# A minibinder at the C-terminal helix of Dscam2

A phenylalanine, set between an aspartate and a histidine, marked the C-terminal helix of the target, Down syndrome cell adhesion molecule-like protein Dscam2 from Araneoidea. A 90-residue minibinder was mutated against this protein in steps, each compared with the best design so far, the baseline. Every structure and binding outcome described here was predicted by computation rather than measured.

Target sequence: MRVLGFWMAFRSSNSPTPMFFFISIDIMAEYPSNDVIKGPTFVNEPPNDITFLNTYGTIIPCSATGHPNPTVTWRTEDGTVVVNVPGLRHVRWDGSLDFPPFSQEDFRKDVHTAVYRCVAMNTAGILGSRDVRVRADVKFTIRHLIRKIAHDFHSETGLTNGTDPL

Starting binder: LEPILAAIRQQLSKAKGPISQEIKEDPNDQEQELIFKNENGEPLLTLKAERDGDDIVFILTNDQTGIPAWRFTLDPDGDMTVEPLPGANQ

Predicted structure:
């Protein structure tokens, strides 16, 4: 057991100085069970390429083992930690990256057509997965696209309803 | 969809007077047309959309010449390819 201590000079009230505390923290560093610190190893490493339909969404598992148990995070291609985007992307409690089902209007290329990496980390080390190229296949309806083009043209002109503009 | 709108504006830039629109819908969502008409109800420009495998292809045709002017291909990733055709005057 290792002891970490600081000298503490304590005086009762009205002492302007010194308040040096010796706190003896008795860290029992001996691991009586012979536990070994072990860096992360992937149990479920995501594949390089994942394609999913926007109508079903997908959940990309990532899990690792180690001592202590590793924490799993996700990074975008530029190394930025993945932040949740409501309704479009979030990291689950179990470390999985979740892409819920979404409508074609909510497609975001920077979310749904992007490269990700799973990162497992504990006190013994950091392990990054292979690159995970994610692509959502969006079920576009021709009807929706045509109506949007017509609406947007009408909005620009203000005069596209087939009647006299003035 | 901005490339399509830009091409429509270009092709209609010489039209005089009000422009009306007609949509010919397909209940099976296999193809649809958006037709731009002059004040006399005559077609000027037709945008036809149809499926081509996993893609959606748009053809913009000058109705006065019958010559296709532009092709747009929307892939499942949401990326659009723009291709001028002989009727584009370019």
């Amino acid at each position: 057991m290792r002891v970490l201590g600081f000298w503490m000079a304590f005086r009762s009230s009205n002492s302007p100085t010194p308040m040096f505390f010796f706190i003896s923290i008795d860290i029992m560093a001996e691991y009586p069970s012979n536990d070994v610190i072990k860096g992360p190893t992937f149990v479920n490493e995501p594949p390089n390429d994942i394609t999913f339909l926007n109508t079903y969404g997908t959940i990309i598992p990532c899990s690792a083992t180690g001592h202590p148990n590793p924490t799993v995070t996700w990074r975008t291609e530029d190394g930025t930690v993945v932040v949740n985007v409501p309704g479009l992307r979030h990291v689950r409690w179990d470390g999985s990256l979740d892409f819920p089902p979404f409508s074609q209007e909510d497609f975001r290329k920077d979310v749904h057509t992007a490269v990700y990496r799973c990162v497992a980390m504990n006190t013994a080390g950091i392990l990054g997965s292979r690159d995970v190229r994610v692509r959502a296949d969006v079920k576009f309806t021709i009807r929706h696209l045509i109506r949007k083009i017509a609406h947007d043209f009408h909005s620009e002109t203000g005069l596209t309803n087939g009647t006299d503009p003035l | 969809l901005e490339p399509i709108l830009a091409a429509i504006r270009q092709q209609l830039s010489k039209a005089k007077g009000p422009i009306s629109q007609e949509i010919k819908e397909d209940p099976n969502d296999q193809e649809q047309e958006l037709i731009f008409k002059n004040e006399n109800g005559e077609p000027l420009l037709t945008l036809k959309a149809e499926r081509d495998g996993d893609d959606i292809v748009f053809i913009l045709t000058n109705d006065q010449t019958g010559i296709p002017a532009w092709r747009f291909t929307l892939d499942p990733d949401g990326d659009m390819t723009v291709e001028p055709l002989p009727g584009a005057n370019q």

The starting design could not be placed on the target with confidence.

## The strand surface and the helix face

The first step put phenylalanine in place of the binder's Asp77, and the result was expected to be a much stronger binder. From its loop, Phe77 packed against the target's Thr51, Arg135, Ala136 and Asp137, while its backbone hydrogen-bonded to Thr113. The ring probably covered this strand surface better than a short carboxylate, which Asp137 might also have repelled. This design became the baseline.

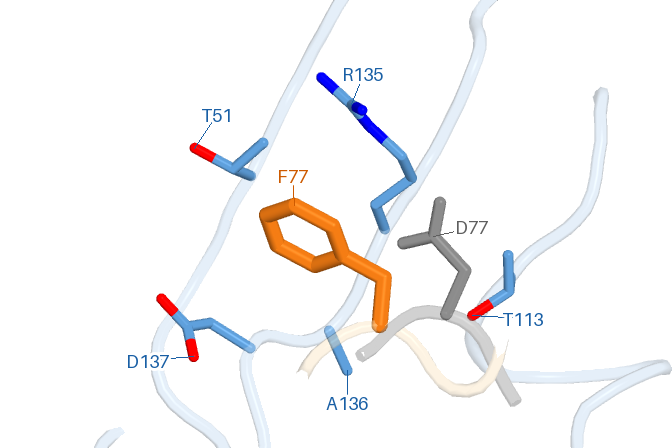
Phenylalanine in place of Asp77 beside Thr51, Thr113, Arg135, Ala136 and Asp137, with the old side chain gray, the new one orange and target residues blue. The close-ups each come from a single predicted structure, whose polar contacts are dashed; the description keeps to bonds found in a majority of the models.

Tyrosine in place of Arg9, in the binder's first helix, left the expected strength about the same. A salt bridge to the target's Glu156 gave way to packing on Phe153 and a hydrogen bond to its backbone, and the binder's Ile19 also reached Phe153. Gains and losses apparently balanced, and the baseline stood.

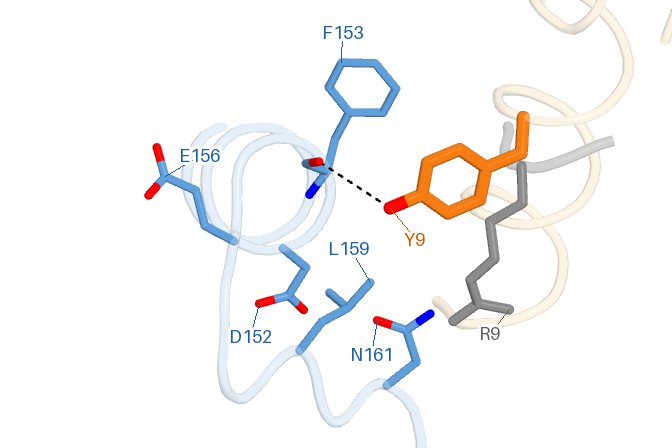
Tyrosine in place of Arg9, with target Asp152, Phe153, Glu156, Leu159 and Asn161.

The next step combined serine in place of Glu2, leucine in place of Ile8, tyrosine in place of Arg9 and methionine in place of Gln21, giving what was expected to be a stronger binder. Position 2 made no lasting contact either way, and position 8 stayed against the target's Phe153. Tyr9, again without the salt bridge, now lay on Thr157 and Leu159. Met21 gave up a hydrogen bond to the backbone of Ala150 but extended its packing from that residue to Phe153 and Pro165.

Nearby, the binder's Pro18 met the target's Asn161, and Ile19 gained packing and a backbone hydrogen bond with Leu159, although Leu1 left Leu145. Broader nonpolar coverage was a plausible cause, but no single mutation could be credited. All four were carried forward.

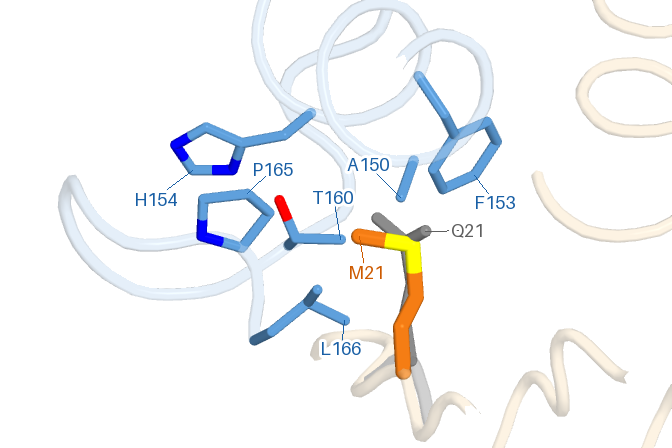
Methionine in place of Gln21, with target Ala150, Phe153, His154, Thr160, Pro165 and Leu166.

A weaker binder was expected from alanine in place of Gln32, glutamate in place of Ile67 and aspartate in place of Phe77. Ala32 packed on the target's Ile146 instead of Ile142 and Arg143, and position 67 remained out of steady contact. Asp77 held none of the ring's contacts, which, given the first step, was the likeliest cause. The binder's Ile19 also left Leu159 and bonded to Asn161. The mutations were dropped.

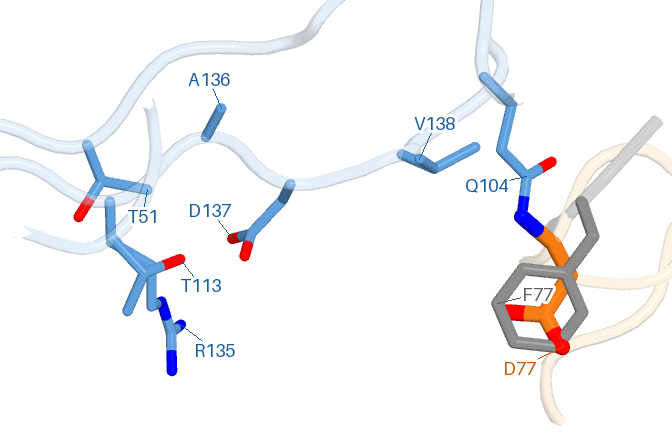
Aspartate in place of Phe77, with target Thr51, Gln104, Thr113, Arg135, Ala136, Asp137 and Val138.

## The start of the helix and its arginines

With leucine in place of Asp29, the design was expected to be neither a stronger nor a weaker binder. The aspartate had packed on the target's Thr141 and Ile142 and hydrogen-bonded to the backbone of Ile142 and Arg143, as carboxylates often do where a helix begins. Leucine lost all of this, while the binder's Ala49 gained Ile142 and Ile19 a backbone bond to Asn161. The aspartate's bonds therefore seemed dispensable, though it stayed in the baseline.

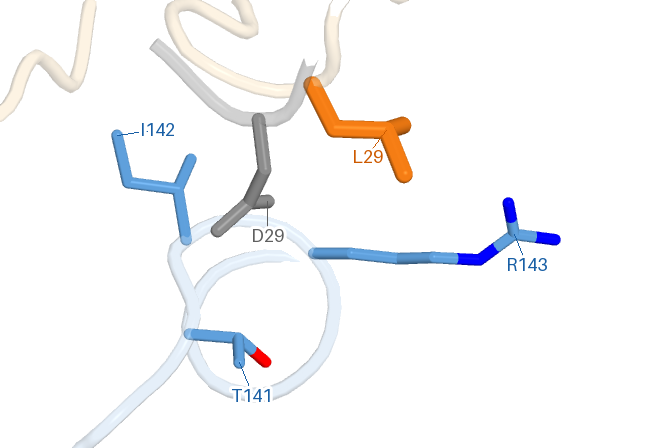
Leucine in place of Asp29, with target Thr141, Ile142 and Arg143.

Threonine in place of Ser13, glutamine in place of Glu25 and phenylalanine in place of Asp75 together produced a design expected to be a weaker binder. Positions 13 and 75 only grazed the target's Leu159 and Phe140, respectively, before and after. Glu25 had formed salt bridges with Arg143 and Arg147, whereas neutral glutamine merely brushed Arg147. The lost charge may have mattered, but the binder's Phe77 also slipped off Thr51 and Ala136. None of the three was kept.

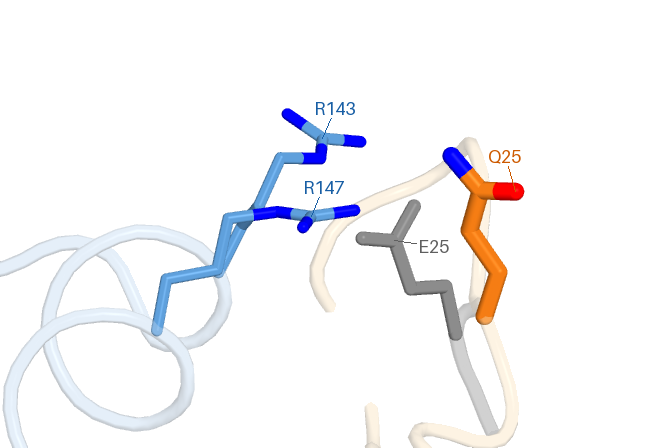
Glutamine in place of Glu25, with target Arg143 and Arg147.

Leucine in place of Ile23, glutamate in place of Asp29 and serine in place of Gln32 were expected to make a stronger binder. Leu23 retained the target's Ile146 and Leu166 and added Arg147, whose long side chain offered a nonpolar stretch. Glu29 preserved the backbone hydrogen bonds without the aspartate's packing, and Ser32 traded packing on Ile142 and Arg143 for light contact with Ile142 and Ile146. The binder's Ile56 gained Thr141, while Leu34, Ala49 and Arg51 lost some packing. These mixed changes did not clearly explain the gain. All three mutations entered the baseline.

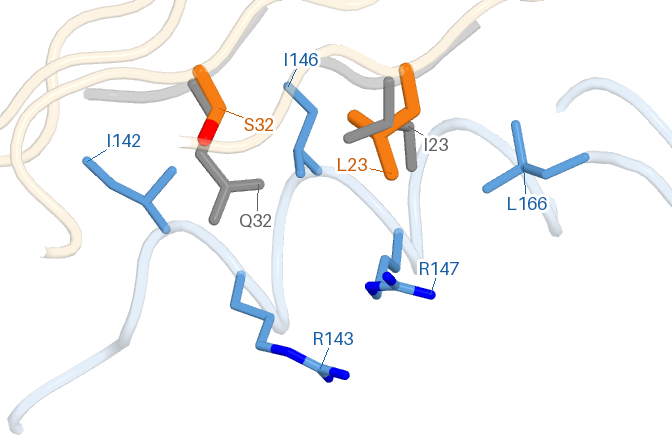
Leucine in place of Ile23 and serine in place of Gln32, with target Ile142, Arg143, Ile146, Arg147 and Leu166.

The following step introduced histidine in place of Tyr9, glutamine in place of Glu29, leucine in place of Glu31 and leucine in place of Ala49; the variant was expected to be a weaker binder. His9 left the target's Thr157 and Leu159 to pack on Phe153 and hydrogen-bond with Glu156. Gln29 lost the backbone bonds, and Leu31 lost a faint contact with Ile142. Leu49 packed more fully, on Ile142, Leu145 and Ile146, but the binder's Pro18 and Ile19 lost contacts with Asn161, Phe153 and Leu159. Loosening at that far end of the helix may have outweighed the added packing, and the baseline was retained.

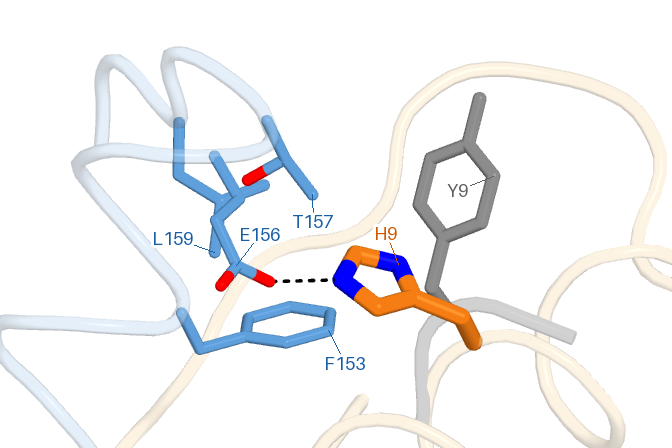
Histidine in place of Tyr9, with target Phe153, Glu156, Thr157 and Leu159.

## The binder's sheet and the loop around position 77

Phenylalanine in place of Leu8, serine in place of Glu25, proline in place of Phe58 and methionine in place of Phe77 gave a design expected to be a far weaker binder, and it was discarded. No reliable complex was predicted. In the baseline, Leu8 had packed on the target's Phe153, Glu25 had paired with Arg147, Phe58 had covered Leu145 and Ile149, and Phe77 had occupied the strand surface. Proline, lacking an amide hydrogen, could also have disrupted the binder's sheet, but the causes could not be separated.

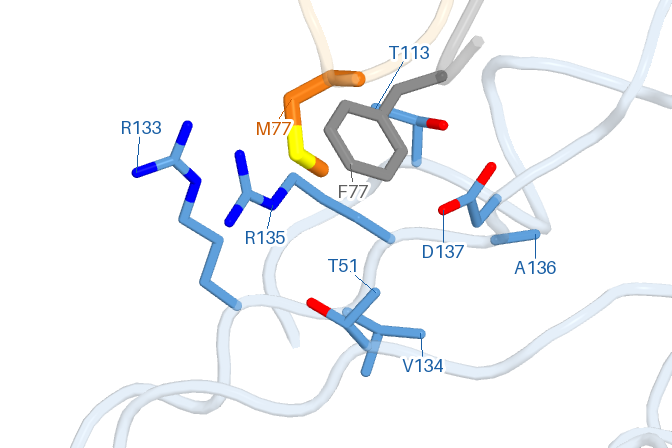
Methionine in place of Phe77, overlaid on the baseline's pose, with target Thr51, Thr113, Arg133, Val134, Arg135, Ala136 and Asp137.

Tested alone, tyrosine in place of Phe77 was expected to yield a weaker binder. It kept the backbone bond to the target's Thr113 and the packing on Arg135, Ala136 and Asp137, but lost Thr51. The added hydroxyl seemed to fit poorly, so phenylalanine remained.

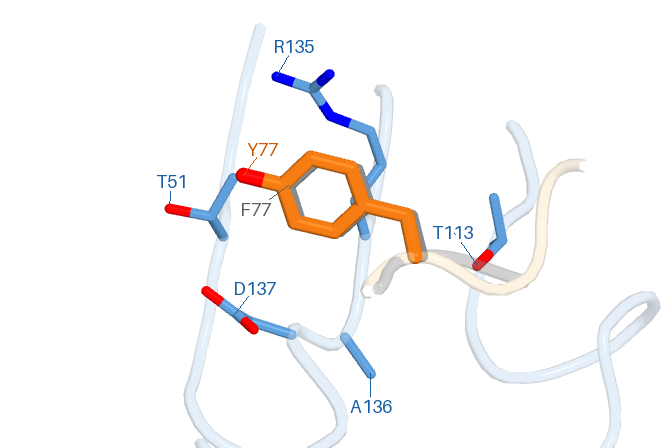
Tyrosine in place of Phe77, with target Thr51, Thr113, Arg135, Ala136 and Asp137.

A much weaker binder was expected with tryptophan in place of Glu29, arginine in place of Glu33 and valine in place of Gly78. The complex could no longer be modelled confidently. Glu29 had bonded to the start of the target's helix, Glu33 had brushed Ile146, and Gly78 had lightly touched Phe107, Lys109 and Phe140. Valine may have crowded that spot, or added bulk and positive charge may have suited the arginine-bearing helix poorly. The baseline was unchanged.

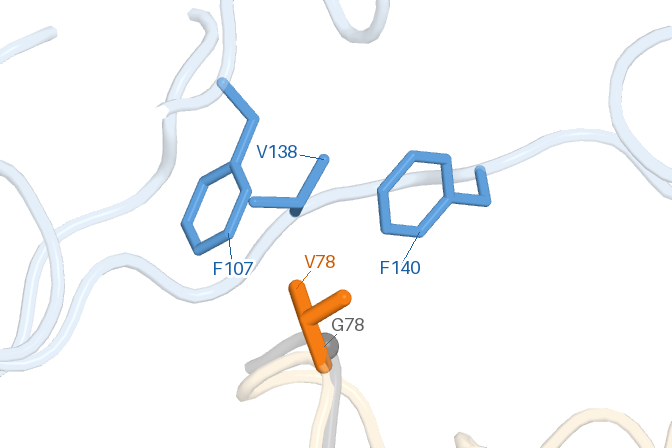
Valine in place of Gly78, with target Phe107, Val138 and Phe140.

## Aliphatic contacts along the helix and its neighbours

Alanine in place of Leu12, valine in place of Ser13 and leucine in place of Ile19 were expected to give a binder of similar strength. Ala12 still reached the target's Phe153, and position 13 still only skimmed Leu159. Leu19 lost packing on both but kept the backbone bond to Leu159 and added one to Asn161, while the binder's Met21 left Phe153 and gained Thr160. Backbone pairing may have offset the lost packing. The mutations were not adopted.

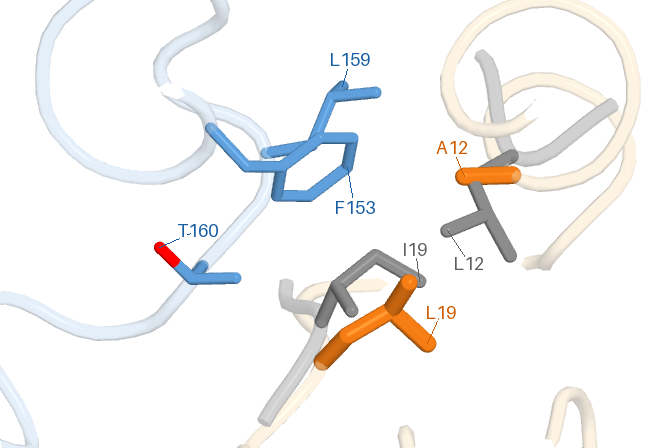
Leucine in place of Ile19 and alanine in place of Leu12, with target Phe153, Leu159 and Thr160.

Valine in place of Ile4 also made little difference to the expected strength. Both side chains packed on the target's Ile149, suggesting that the extra carbon added little, and isoleucine stayed.

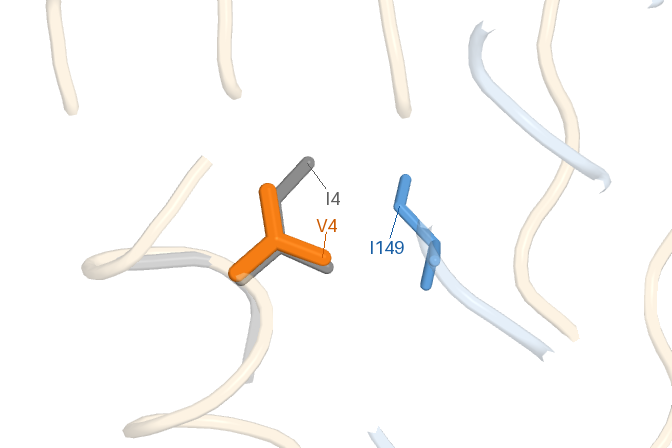
Valine in place of Ile4, with target Ile149.

The design with alanine in place of Leu23, isoleucine in place of Phe36, leucine in place of Pro76 and tyrosine in place of Phe77 was expected to be a far weaker binder. Ala23 kept only glancing contact with the target's Ile146, Pro165 and Leu166, and Ile36 scarcely reached Phe153, on which the ring had packed. Leu76 lost proline's backbone hydrogen bond with Val138, and Tyr77 only grazed Arg135 and Asp137. Since tyrosine alone had cost less, the other mutations probably added to the loss. All were rejected.

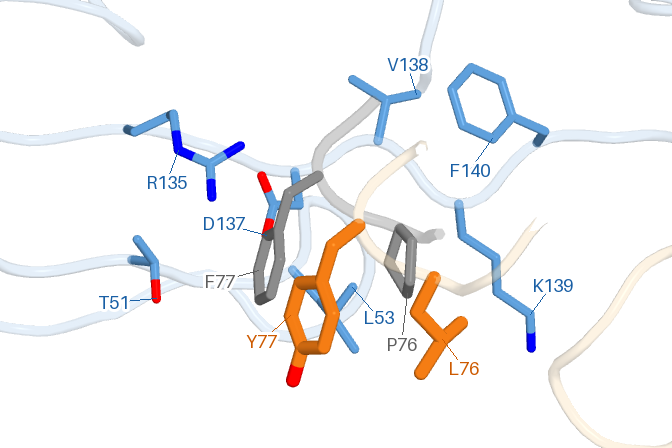
Tyrosine in place of Phe77 and leucine in place of Pro76, with target Thr51, Leu53, Arg135, Asp137, Val138, Lys139 and Phe140.

With valine in place of Ile56, a binder about as strong as the baseline was expected. The shorter side chain lost the target's Phe140 and Thr141 but held Ile142 and Leu145, which apparently sufficed. Isoleucine was retained.

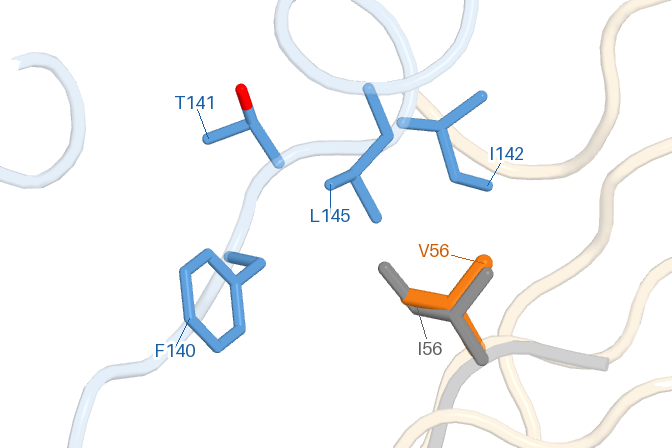
Valine in place of Ile56, with target Phe140, Thr141, Ile142 and Leu145.

## The interface as a whole

The best design was the baseline from the seventh step, carrying Ser2, Leu8, Tyr9, Met21, Leu23, Glu29, Ser32 and Phe77. It had a confidently modelled interface and was expected to be a much stronger binder than the start.

Final binder: LSPILAALYQQLSKAKGPISMELKEDPNEQESELIFKNENGEPLLTLKAERDGDDIVFILTNDQTGIPAWRFTLDPFGDMTVEPLPGANQ

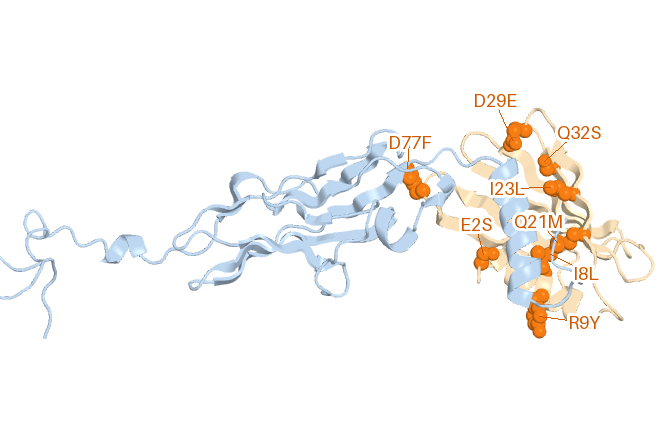
The final complex, with the target pale blue, the binder pale orange and side chains differing from the start as orange spheres.

The predictions favored, most clearly, phenylalanine at binder position 77, against the target's Thr51 and Arg135 to Asp137. They also favored nonpolar cover along the target's helix: binder Leu5, Leu8, Leu12, Ile19, Met21 and Phe36 around Phe153; Leu23 and Leu34 on Ile146; and Ile4, Leu47, Ile56, Phe58 and Leu74 over Leu145 and Ile149. Valine was tolerated at positions 4 and 56, and Tyr9 helped only in company, if at all.

Polar contacts bordered this core in the model, with binder Glu25 and Asp79 pairing with the target's Arg147 and Lys109, and Ile19 and Pro76 bonding backbone to backbone with Leu159 and Val138. The predictions argued against aspartate or tyrosine at binder position 77. Less certainly, because these mutations came in groups, they discouraged removing the charge at 25, shrinking 23 or 36, placing proline at 58, replacing Pro76 or enlarging Gly78.